Designing a minibinder for a Pedobacter oxidoreductase

A lone histidine sits among lysines, glutamates and a few hydrophobic residues on the helical surface addressed here. The target is an NAD(P)H-dependent oxidoreductase from Pedobacter, possibly one domain of it, and the binder is a 67-residue miniprotein. All structures and outcomes are computed, not measured, with each effect judged by comparing predicted interfaces.

Target sequence: MKNNVLIISGHPNLNQSFANRAVLNEVEKLAPDFKIRDLGSLYPDFMIDIQAEQDALVEADVIVWQFPVQWFTAPAIFKKWQDDVLVYGFAYGSTGKYLKDKKVILSVTVGGEEHEYATDSTYKHTVEEFMLPQIASIPYCNMDYAGLVYSADMTYVEGAFEAEKLKKVELKAVKHAHALIELIKTRIL

Starting binder: SEIDKAKKLLSEGKFLLFLELIEAILDFYGDPESDNYDPDITEQAFELFYDYRDNPDEYAAQAAANQ

Predicted starting complex, target first:
């Protein structure tokens, strides 16, 4: 008996990502039956196939929103997906119950160090606080917010950083993928 | 040793705990600017991590056999 898990990747160029690519590579190894929709690859022109996205969402029992935090929020392609796909009469409104009771997990990477995401530190807010608009949208669509998994200090620029930084990002990505799958398999499914 | 503890977790199939311990080892021993820096332990931790990452099915099978 399977529950359908759908990952929506909001990275604008996943194939050139170090952190999000590593997370999703590990998820593919550990849970090959999870489906991944790579929005950046599917929609390089920002022309969302709304019906295809809605059909994928309806089939899913657990939805994962996977993206790098950019400018303290989701990347543009992910926001475009939300605006086009989560519309009145489908995701919300009196007749828009198609997503009712689906579980949603936020799975994100941030570039700053862990300690900087605190009320009394550099960014003045936690990672969860920066995700509050995303979190609020979930019950508005009659979905169930099921958690946030994040990894900090995930910035790597080839040629500008030592190879050790990439190794640390890769370790965090593998740990992130395990935490995500454990949350799905032991707490939700 | 801490590396031995990591190997034990790995052999028992406690993969998330294994990864958490590897990260803790690297946080304590892996900063060249720290008084605690130990390049040998750091290298061993990374070698063990990549061996697991690149061979997860082998470790899963070993852990199942150890059950």
């Amino acid at each position: 008996m399977k529950n359908n898990v759908l990952i929506i990747s909001g990275h604008p160029n996943l194939n050139q990502s170090f952190a999000n690519r590593a997370v999703l590579n590990e998820v593919e190894k550990l849970a090959p039956d999870f489906k991944i929709r790579d929005l950046g690859s599917l929609y390089p022109d920002f022309m969302i196939d709304i019906q295809a996205e809605q059909d994928a969402l309806v089939e899913a029992d657990v939805i994962v929103w996977q993206f790098p935090v950019q400018w303290f929020t989701a990347p543009a392609i992910f926001k475009k997906w939300q605006d086009d796909v989560l519309v009145y009469g489908f995701a919300y409104g009196s007749t828009g119950k198609y997503l009712k009771d689906k579980k949603v997990i936020l799975s994100v990477t941030v570039g700053g160090e862990e300690h900087e995401y605190a009320t009394d530190s550099t960014y003045k807010h936690t990672v969860e606080e920066f995700m509050l608009p995303q979190i609020a949208s979930i019950p508005y669509c009659n979905m169930d917010y099921a958690g946030l998994v994040y990894s900090a200090d995930m910035t790597y620029v080839e040629g500008a950083f030592e190879a050790e930084k990439l190794k640390k990002v890769e370790l965090k990505a593998v740990k992130h993928a395990h935490a995500l799958i454990e949350l799905i398999k032991t707490r939700i499914l | 040793s801490e590396i031995d503890k990591a190997k034990k977790l790995l052999s028992e199939g406690k993969f998330l705990l294994f990864l958490e311990l590897i990260e803790a080892i690297l946080d304590f021993y892996g900063d060249p600017e720290s008084d605690n820096y130990d390049p040998d332990i750091t290298e061993q931790a990374f070698e063990l991590f990549y061996d697991y990452r690149d061979n997860p099915d082998e470790y899963a099978a070993q852990a199942a056999a150890n059950q």

The binder meets the target through helix 2, which includes positions 15 to 23, and helix 3, which includes positions 46 to 56. Each design is built on and compared with the current lead, initially the starting binder. Its mutations are carried forward only if it takes the lead.

1. Q: Binder Pro56, in helix 3, has no steady target contact. Is p.Pro56Trp likely to harm binding? A: Yes, it is predicted to be harmful. The tryptophan reaches target Lys29 and Leu30, but binder Tyr52 stops packing against target His178. The large ring may be hard to accommodate without disturbing its present neighbours.

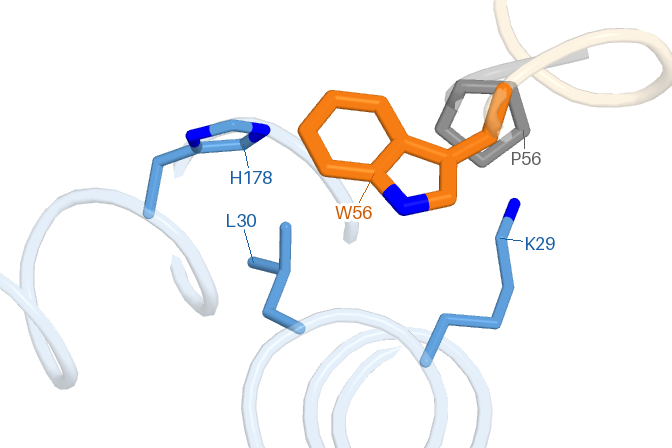
The p.Pro56Trp site with the old side chain in gray, the new one in orange, and target Lys29, Leu30 and His178 in blue. These views use one predicted model apiece and draw its polar contacts as dashes; the discussion ignores those that don't recur across predictions.

2. Q: Binder Tyr50 rests against target Lys167 and hydrogen-bonds to Glu170. Say we engineer in p.Tyr50Phe: gain, loss or no real change? A: A predicted loss. Phenylalanine keeps the Lys167 contact but has no hydroxyl to offer Glu170, which probably explains the result. Packing also lapses between binder Glu23 and target Leu171, and between binder Tyr52 and target His178.

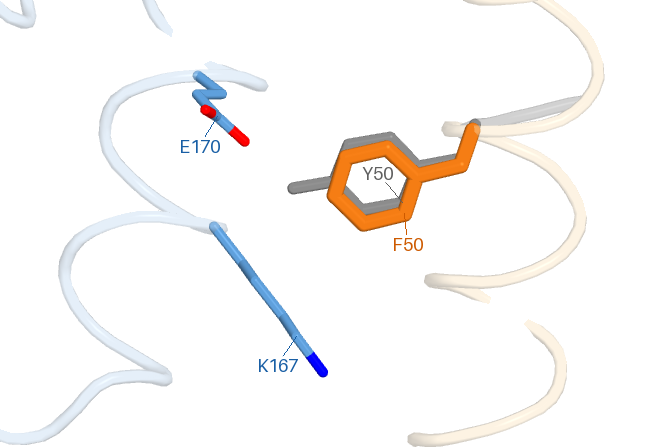
The p.Tyr50Phe site with target Lys167 and Glu170.

3. Q: Binder Leu16, in helix 2, only grazes target Lys175, His178, Ala179 and Glu182. How would affinity compare with p.Leu16Arg? A: It is predicted to be lower. Arginine forms a salt bridge with target Glu182, but binder Phe15 and Tyr52 both lose their packing on the histidine. An exposed ion pair, competing with water, may be poor compensation for that nonpolar contact.

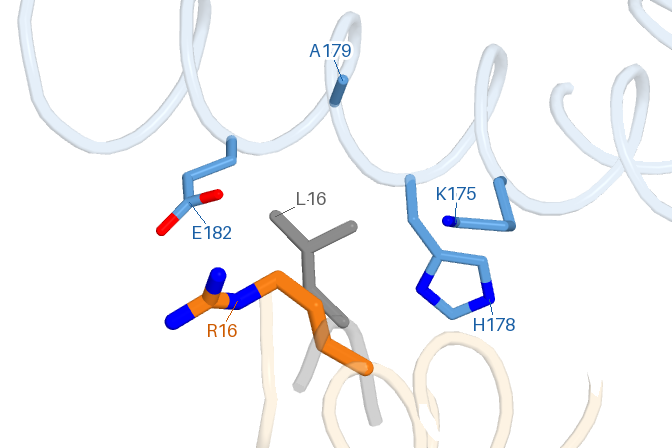
The p.Leu16Arg site with target Lys175, His178, Ala179 and Glu182.

4. Q: Binder Tyr50 offers its ring to target Lys167 and its hydroxyl to Glu170. Would you expect p.Tyr50Gln to loosen the hold? A: Yes, the modelled hold loosens. Glutamine can form hydrogen bonds but finds no steady partner, and binder Arg53 trades its salt bridge to target Glu170 for one to Glu26. Polarity seems insufficient without the ring's reach and flat surface.

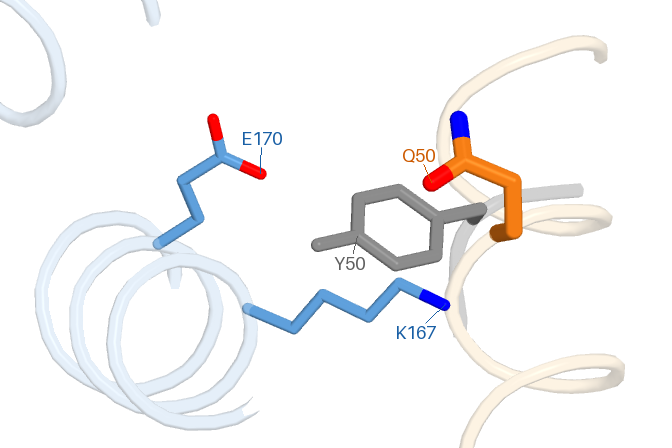
The p.Tyr50Gln site with target Lys167 and Glu170.

5. Q: Binder Tyr50 touches both a positive and a negative target residue, Lys167 and Glu170. Is p.Tyr50Lys likely to be harmful? A: Yes, the predicted harm is large. The binder can no longer be placed on the target with confidence, so no contacts can be read. Lysine could in principle pair with Glu170, but it removes the ring and may repel Lys167.

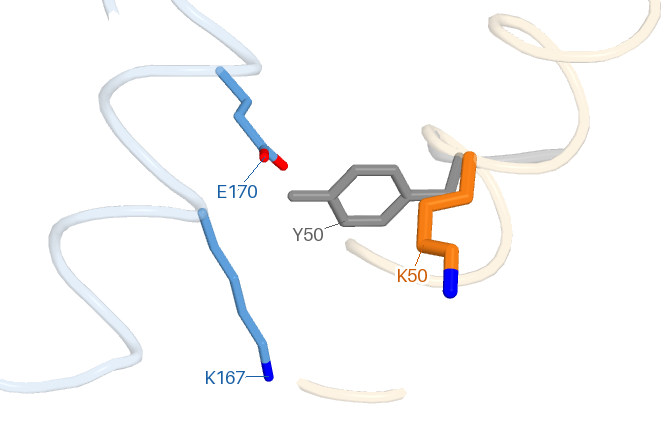
The p.Tyr50Lys site with target Lys167 and Glu170.

6. Q: In binder helix 3, Phe46 lies against target Glu164 and Lys167, while Glu47 has no steady contact. Binder Arg53 touches target Val174, pairs with Glu170 and makes a backbone hydrogen bond with the like-charged Lys29. Does p.Phe46Trp + p.Glu47Ser + p.Arg53Lys bring gain, loss or no change? A: A predicted gain, and this becomes the current lead. Trp46 extends the packing to target Lys168 and Leu171 and hydrogen-bonds to Glu164. Ser47 touches nothing steadily, and Lys53 keeps Val174 but lacks the salt bridge and hydrogen bond in this model. The broader indole ring is a plausible contributor, though the three effects cannot be separated here.

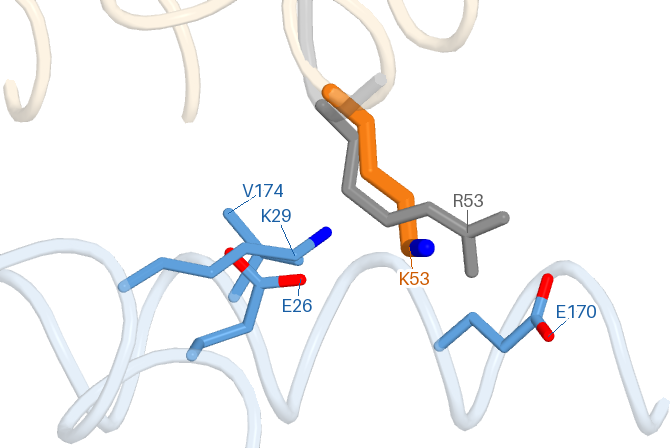
The p.Arg53Lys site with target Glu26, Lys29, Glu170 and Val174.

7. Q: In the current lead, binder Tyr52 hydrogen-bonds to target His178. How would a version differing only by p.Tyr52Phe compare? A: Its predicted affinity is higher, and it takes the lead. Phenylalanine packs against the histidine, although binder Leu16 loses its own contact there. Ring contact seems more valuable here than a hydroxyl, which must shed water to approach the target.

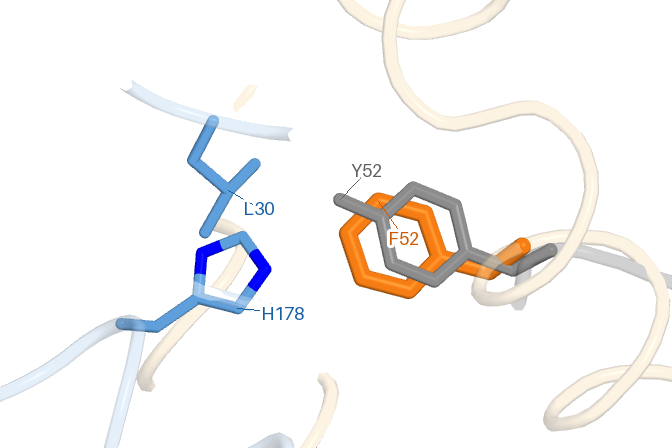
The p.Tyr52Phe site with target Leu30 and His178.

8. Q: Binder Pro56 still lacks a steady target contact. Would p.Pro56Trp loosen the current lead's hold? A: No, it is predicted to tighten it, and this is the new lead. Tryptophan now covers target His178 as well as Lys29 and Leu30, while binder Phe15 loses its packing on the histidine. The same mutation fared worse in design 1, so context matters. The intervening changes, perhaps at nearby positions 52 and 53, may let the ring settle differently.

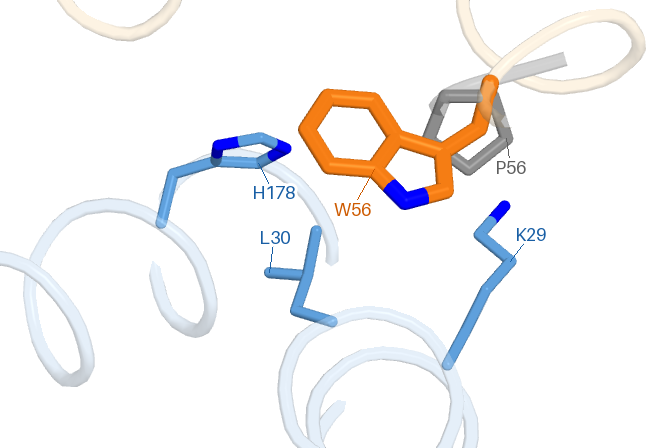
The p.Pro56Trp site in this background, with target Lys29, Leu30 and His178.

9. Q: Binder Phe52 sits against target His178. Is p.Phe52Ile likely to harm binding? A: Yes, harm is predicted. Isoleucine makes no steady target contact, and binder Phe15 returns to the histidine without making up the difference. A short, branched side chain is hydrophobic too, but probably lacks the reach and flat face of a ring.

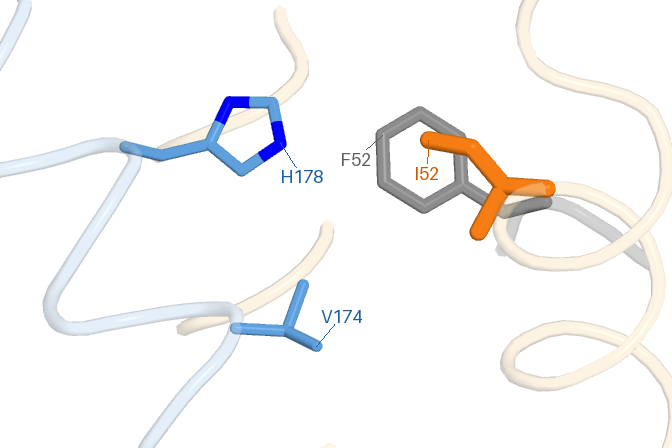
The p.Phe52Ile site with target Val174 and His178.

10. Q: Binder Leu16 now packs against target His178 and Ala179. Say we introduce p.Leu16His: gain, loss or no real change? A: A computed loss. The new histidine only brushes target Glu182. Binder Glu20 gains a salt bridge to target Lys175, but binder Trp46 loses its hydrogen bond to target Glu164. As with arginine, a more polar group seems a poor substitute for leucine.

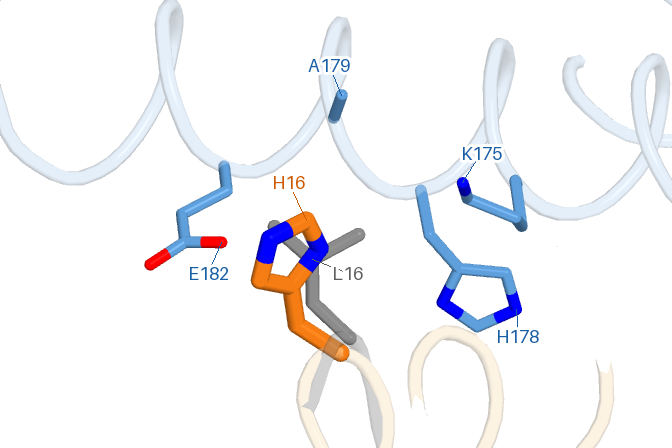
The p.Leu16His site with target Lys175, His178, Ala179 and Glu182.

11. Q: Binder Trp46 spans target Glu164, Lys167, Lys168 and Leu171, hydrogen-bonding to the glutamate. How would affinity compare with p.Trp46Asp? A: The prediction is lower affinity. Aspartate forms a salt bridge with target Lys167 but gives up the packing and the hydrogen bond. Lysines have long hydrocarbon stems, and covering these and the leucine appears to be worth more than matching one charge.

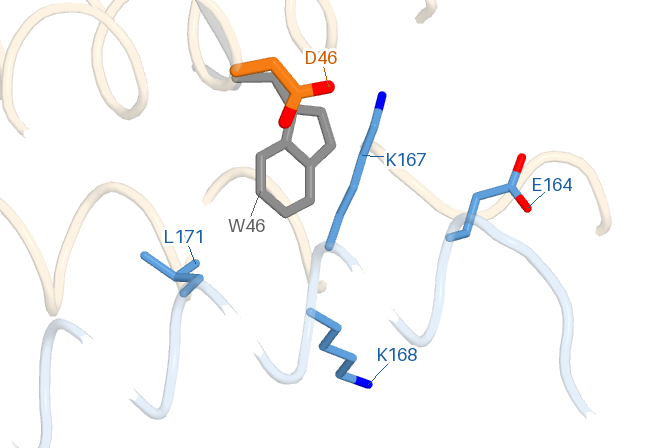
The p.Trp46Asp site with target Glu164, Lys167, Lys168 and Leu171.

12. Q: Binder Phe15 skims target His178, binder Leu19 lies against target Val174, Lys175 and His178, and binder Trp56 covers target Lys29, Leu30 and His178. Would p.Phe15Glu + p.Leu19Ser + p.Trp56Asp loosen the hold? A: Yes, the predicted loosening is severe, and no reliable binding arrangement emerges. Replacing three hydrophobic side chains with polar ones probably strips the cover from around the histidine, though no single mutation can be blamed.

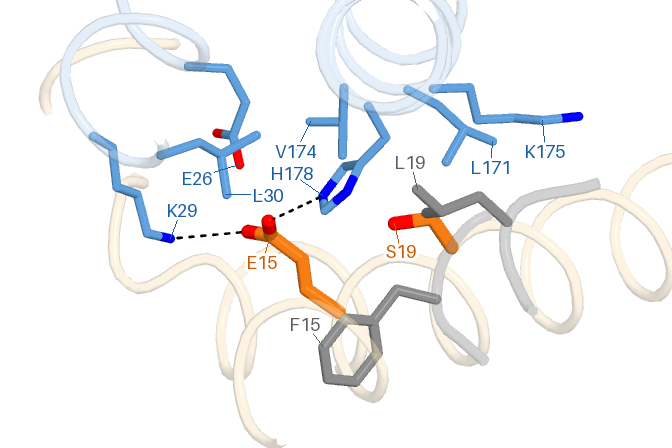
The p.Leu19Ser and p.Phe15Glu sites with target residues including Val174, Lys175 and His178.

13. Q: Binder Phe15 skims target His178, and binder Phe49 covers target Glu170, Leu171 and Val174. In the current lead, binder Lys53 touches target Val174, pairs with Glu170 and makes a backbone hydrogen bond with Lys29. Is p.Phe15Ile + p.Phe49Tyr + p.Lys53Ser likely to be harmful? A: Yes, it is predicted to be very harmful. Ile15 packs on the histidine, but Tyr49 keeps only Leu171 and Ser53 has no steady contact. Binder Ile22 and Glu23 also leave target Leu171, and binder Tyr50 loses its hydrogen bond. The combination appears to unsettle the centre of the interface, with each mutation's share unknown.

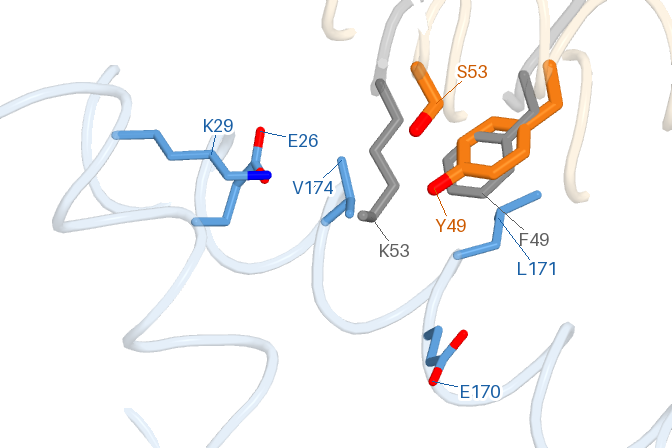
The p.Phe49Tyr and p.Lys53Ser sites with target Glu26, Lys29, Glu170, Leu171 and Val174.

14. Q: Binder Leu16 lies against target His178 and Ala179. With p.Leu16Asp, is there a gain, a loss or no real change? A: The model indicates a loss. Aspartate makes only glancing contact with target His178 and Glu182, although binder Glu20 again pairs with target Lys175. Arginine, histidine and aspartate all fare worse here, suggesting that lost nonpolar surface matters more than the sign of the charge.

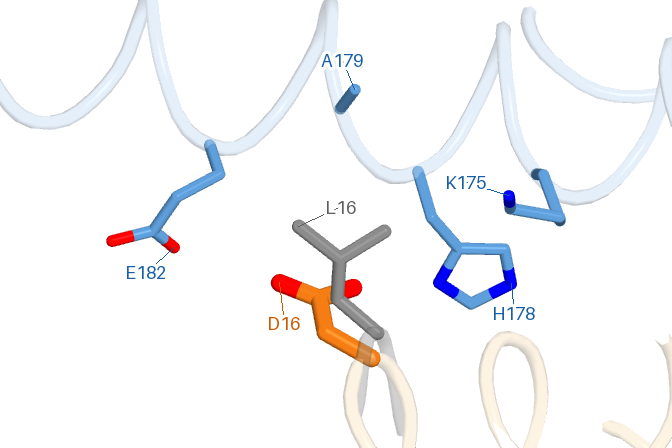
The p.Leu16Asp site with target Lys175, His178, Ala179 and Glu182.

15. Q: Binder Glu20 grazes target Lys175, binder Trp46 spans target Glu164, Lys167, Lys168 and Leu171, and binder Phe52 meets target His178. How would affinity compare with p.Glu20Phe + p.Trp46Phe + p.Phe52Leu? A: It is expected to be lower. Phe20 packs on Lys175, but Phe46 loses Leu171 and the Glu164 hydrogen bond, and Leu52 has no steady contact. Binder Asp27 also loses its salt bridge to target Lys168. The result fits designs 9 and 11 without isolating any one mutation.

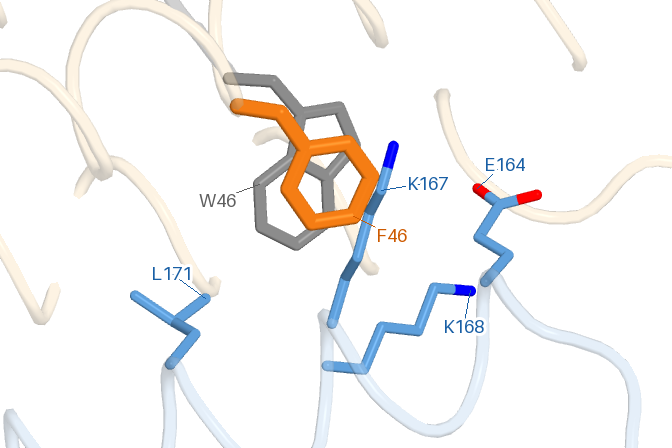
The p.Trp46Phe site with target Glu164, Lys167, Lys168 and Leu171.

16. Q: Binder Trp56 rests on target Lys29, Leu30 and His178. Would you expect p.Trp56Gly to loosen the hold? A: Yes, a looser hold is predicted. Glycine loses all three contacts, and the salt bridge from binder Asp27 to target Lys168 lapses, while binder Phe15 regains the histidine. This suggests that the gain in design 8 comes from the ring, not merely from removing proline.

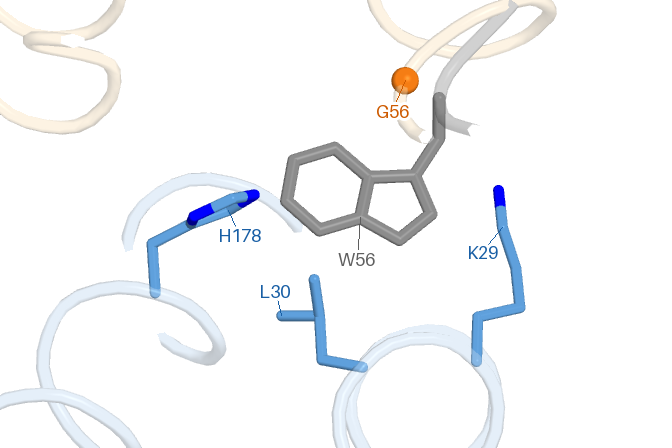
The p.Trp56Gly site with target Lys29, Leu30 and His178.

17. Q: Binder Glu23, in helix 2, touches target Leu171 and forms a salt bridge with Lys175. Is p.Glu23Phe likely to harm binding? A: Yes, it is likely harmful in the model. Phenylalanine packs against target Leu171, Lys172 and Lys175 but cannot form the salt bridge. Binder Asp27 and Trp46 also lose their polar links to the target. Among these lysines, negative charge seems more useful than extra packing.

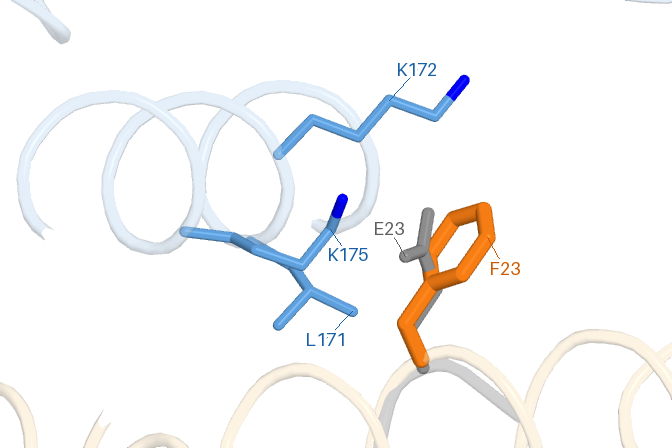
The p.Glu23Phe site with target Leu171, Lys172 and Lys175.

18. Q: Binder Glu23 sits against target Leu171 and pairs with Lys175. Say we engineer in p.Glu23Trp: gain, loss or no real change? A: A predicted loss. Tryptophan spreads across target Lys168, Leu171, Lys172 and Lys175, yet the salt bridges from binder positions 23 and 27 both disappear. As with phenylalanine, wider contact apparently cannot replace those ion pairs.

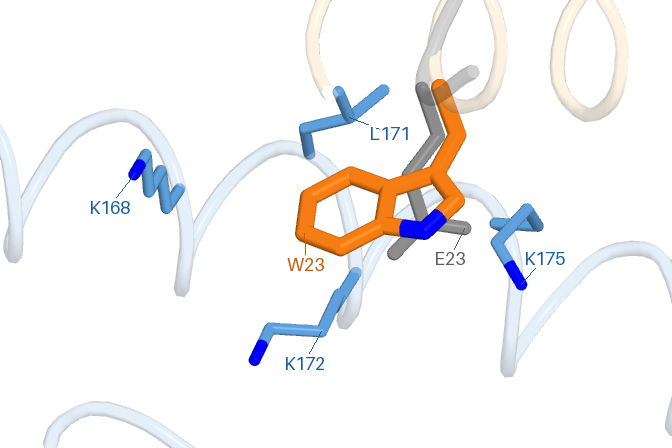
The p.Glu23Trp site with target Lys168, Leu171, Lys172 and Lys175.

The best overall is design 8, carrying p.Phe46Trp + p.Glu47Ser + p.Tyr52Phe + p.Arg53Lys + p.Pro56Trp. Its interface is modelled with confidence, and it is predicted to bind far better than the starting binder.

Final binder: SEIDKAKKLLSEGKFLLFLELIEAILDFYGDPESDNYDPDITEQAWSLFYDFKDNWDEYAAQAAANQ

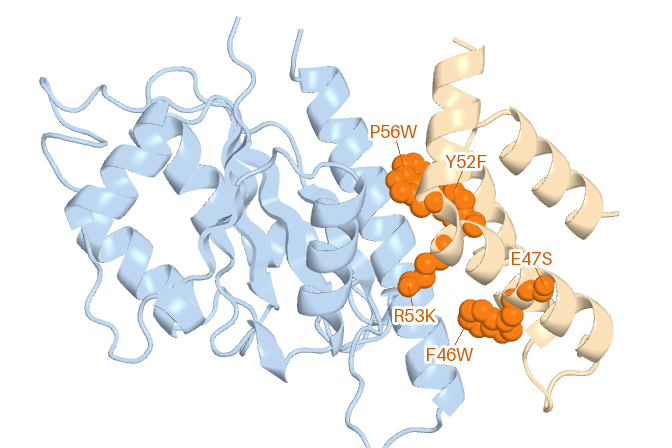
The final complex, with the target in pale blue, the binder in pale orange and side chains that differ from the start as orange spheres.

Against this target, the predictions favor nonpolar cover around His178, supplied by binder Leu16, Phe52 and, in a suitable background, Trp56. They favor a broad ring at binder position 46, over target Lys167, Lys168 and Leu171, and tyrosine at 50, whose hydroxyl reaches target Glu170. Binder Glu23 supplies a negative charge for target Lys175.

Binder Leu19, Ile22 and Phe49 cover the hydrophobic centre at target Leu171 and Val174, while binder Asp27 and Lys53 pair with target Lys168 and Glu170. These five contribute to the modelled interface, but none is tested alone.

The predictions disfavor polar replacements at binder position 16, aspartate at 46, losing the ring at 50, 52 or 56, and exchanging the acid at 23 for an aromatic. A new salt bridge or a wider contact is no guarantee of a predicted gain, so weigh it against what the mutation removes.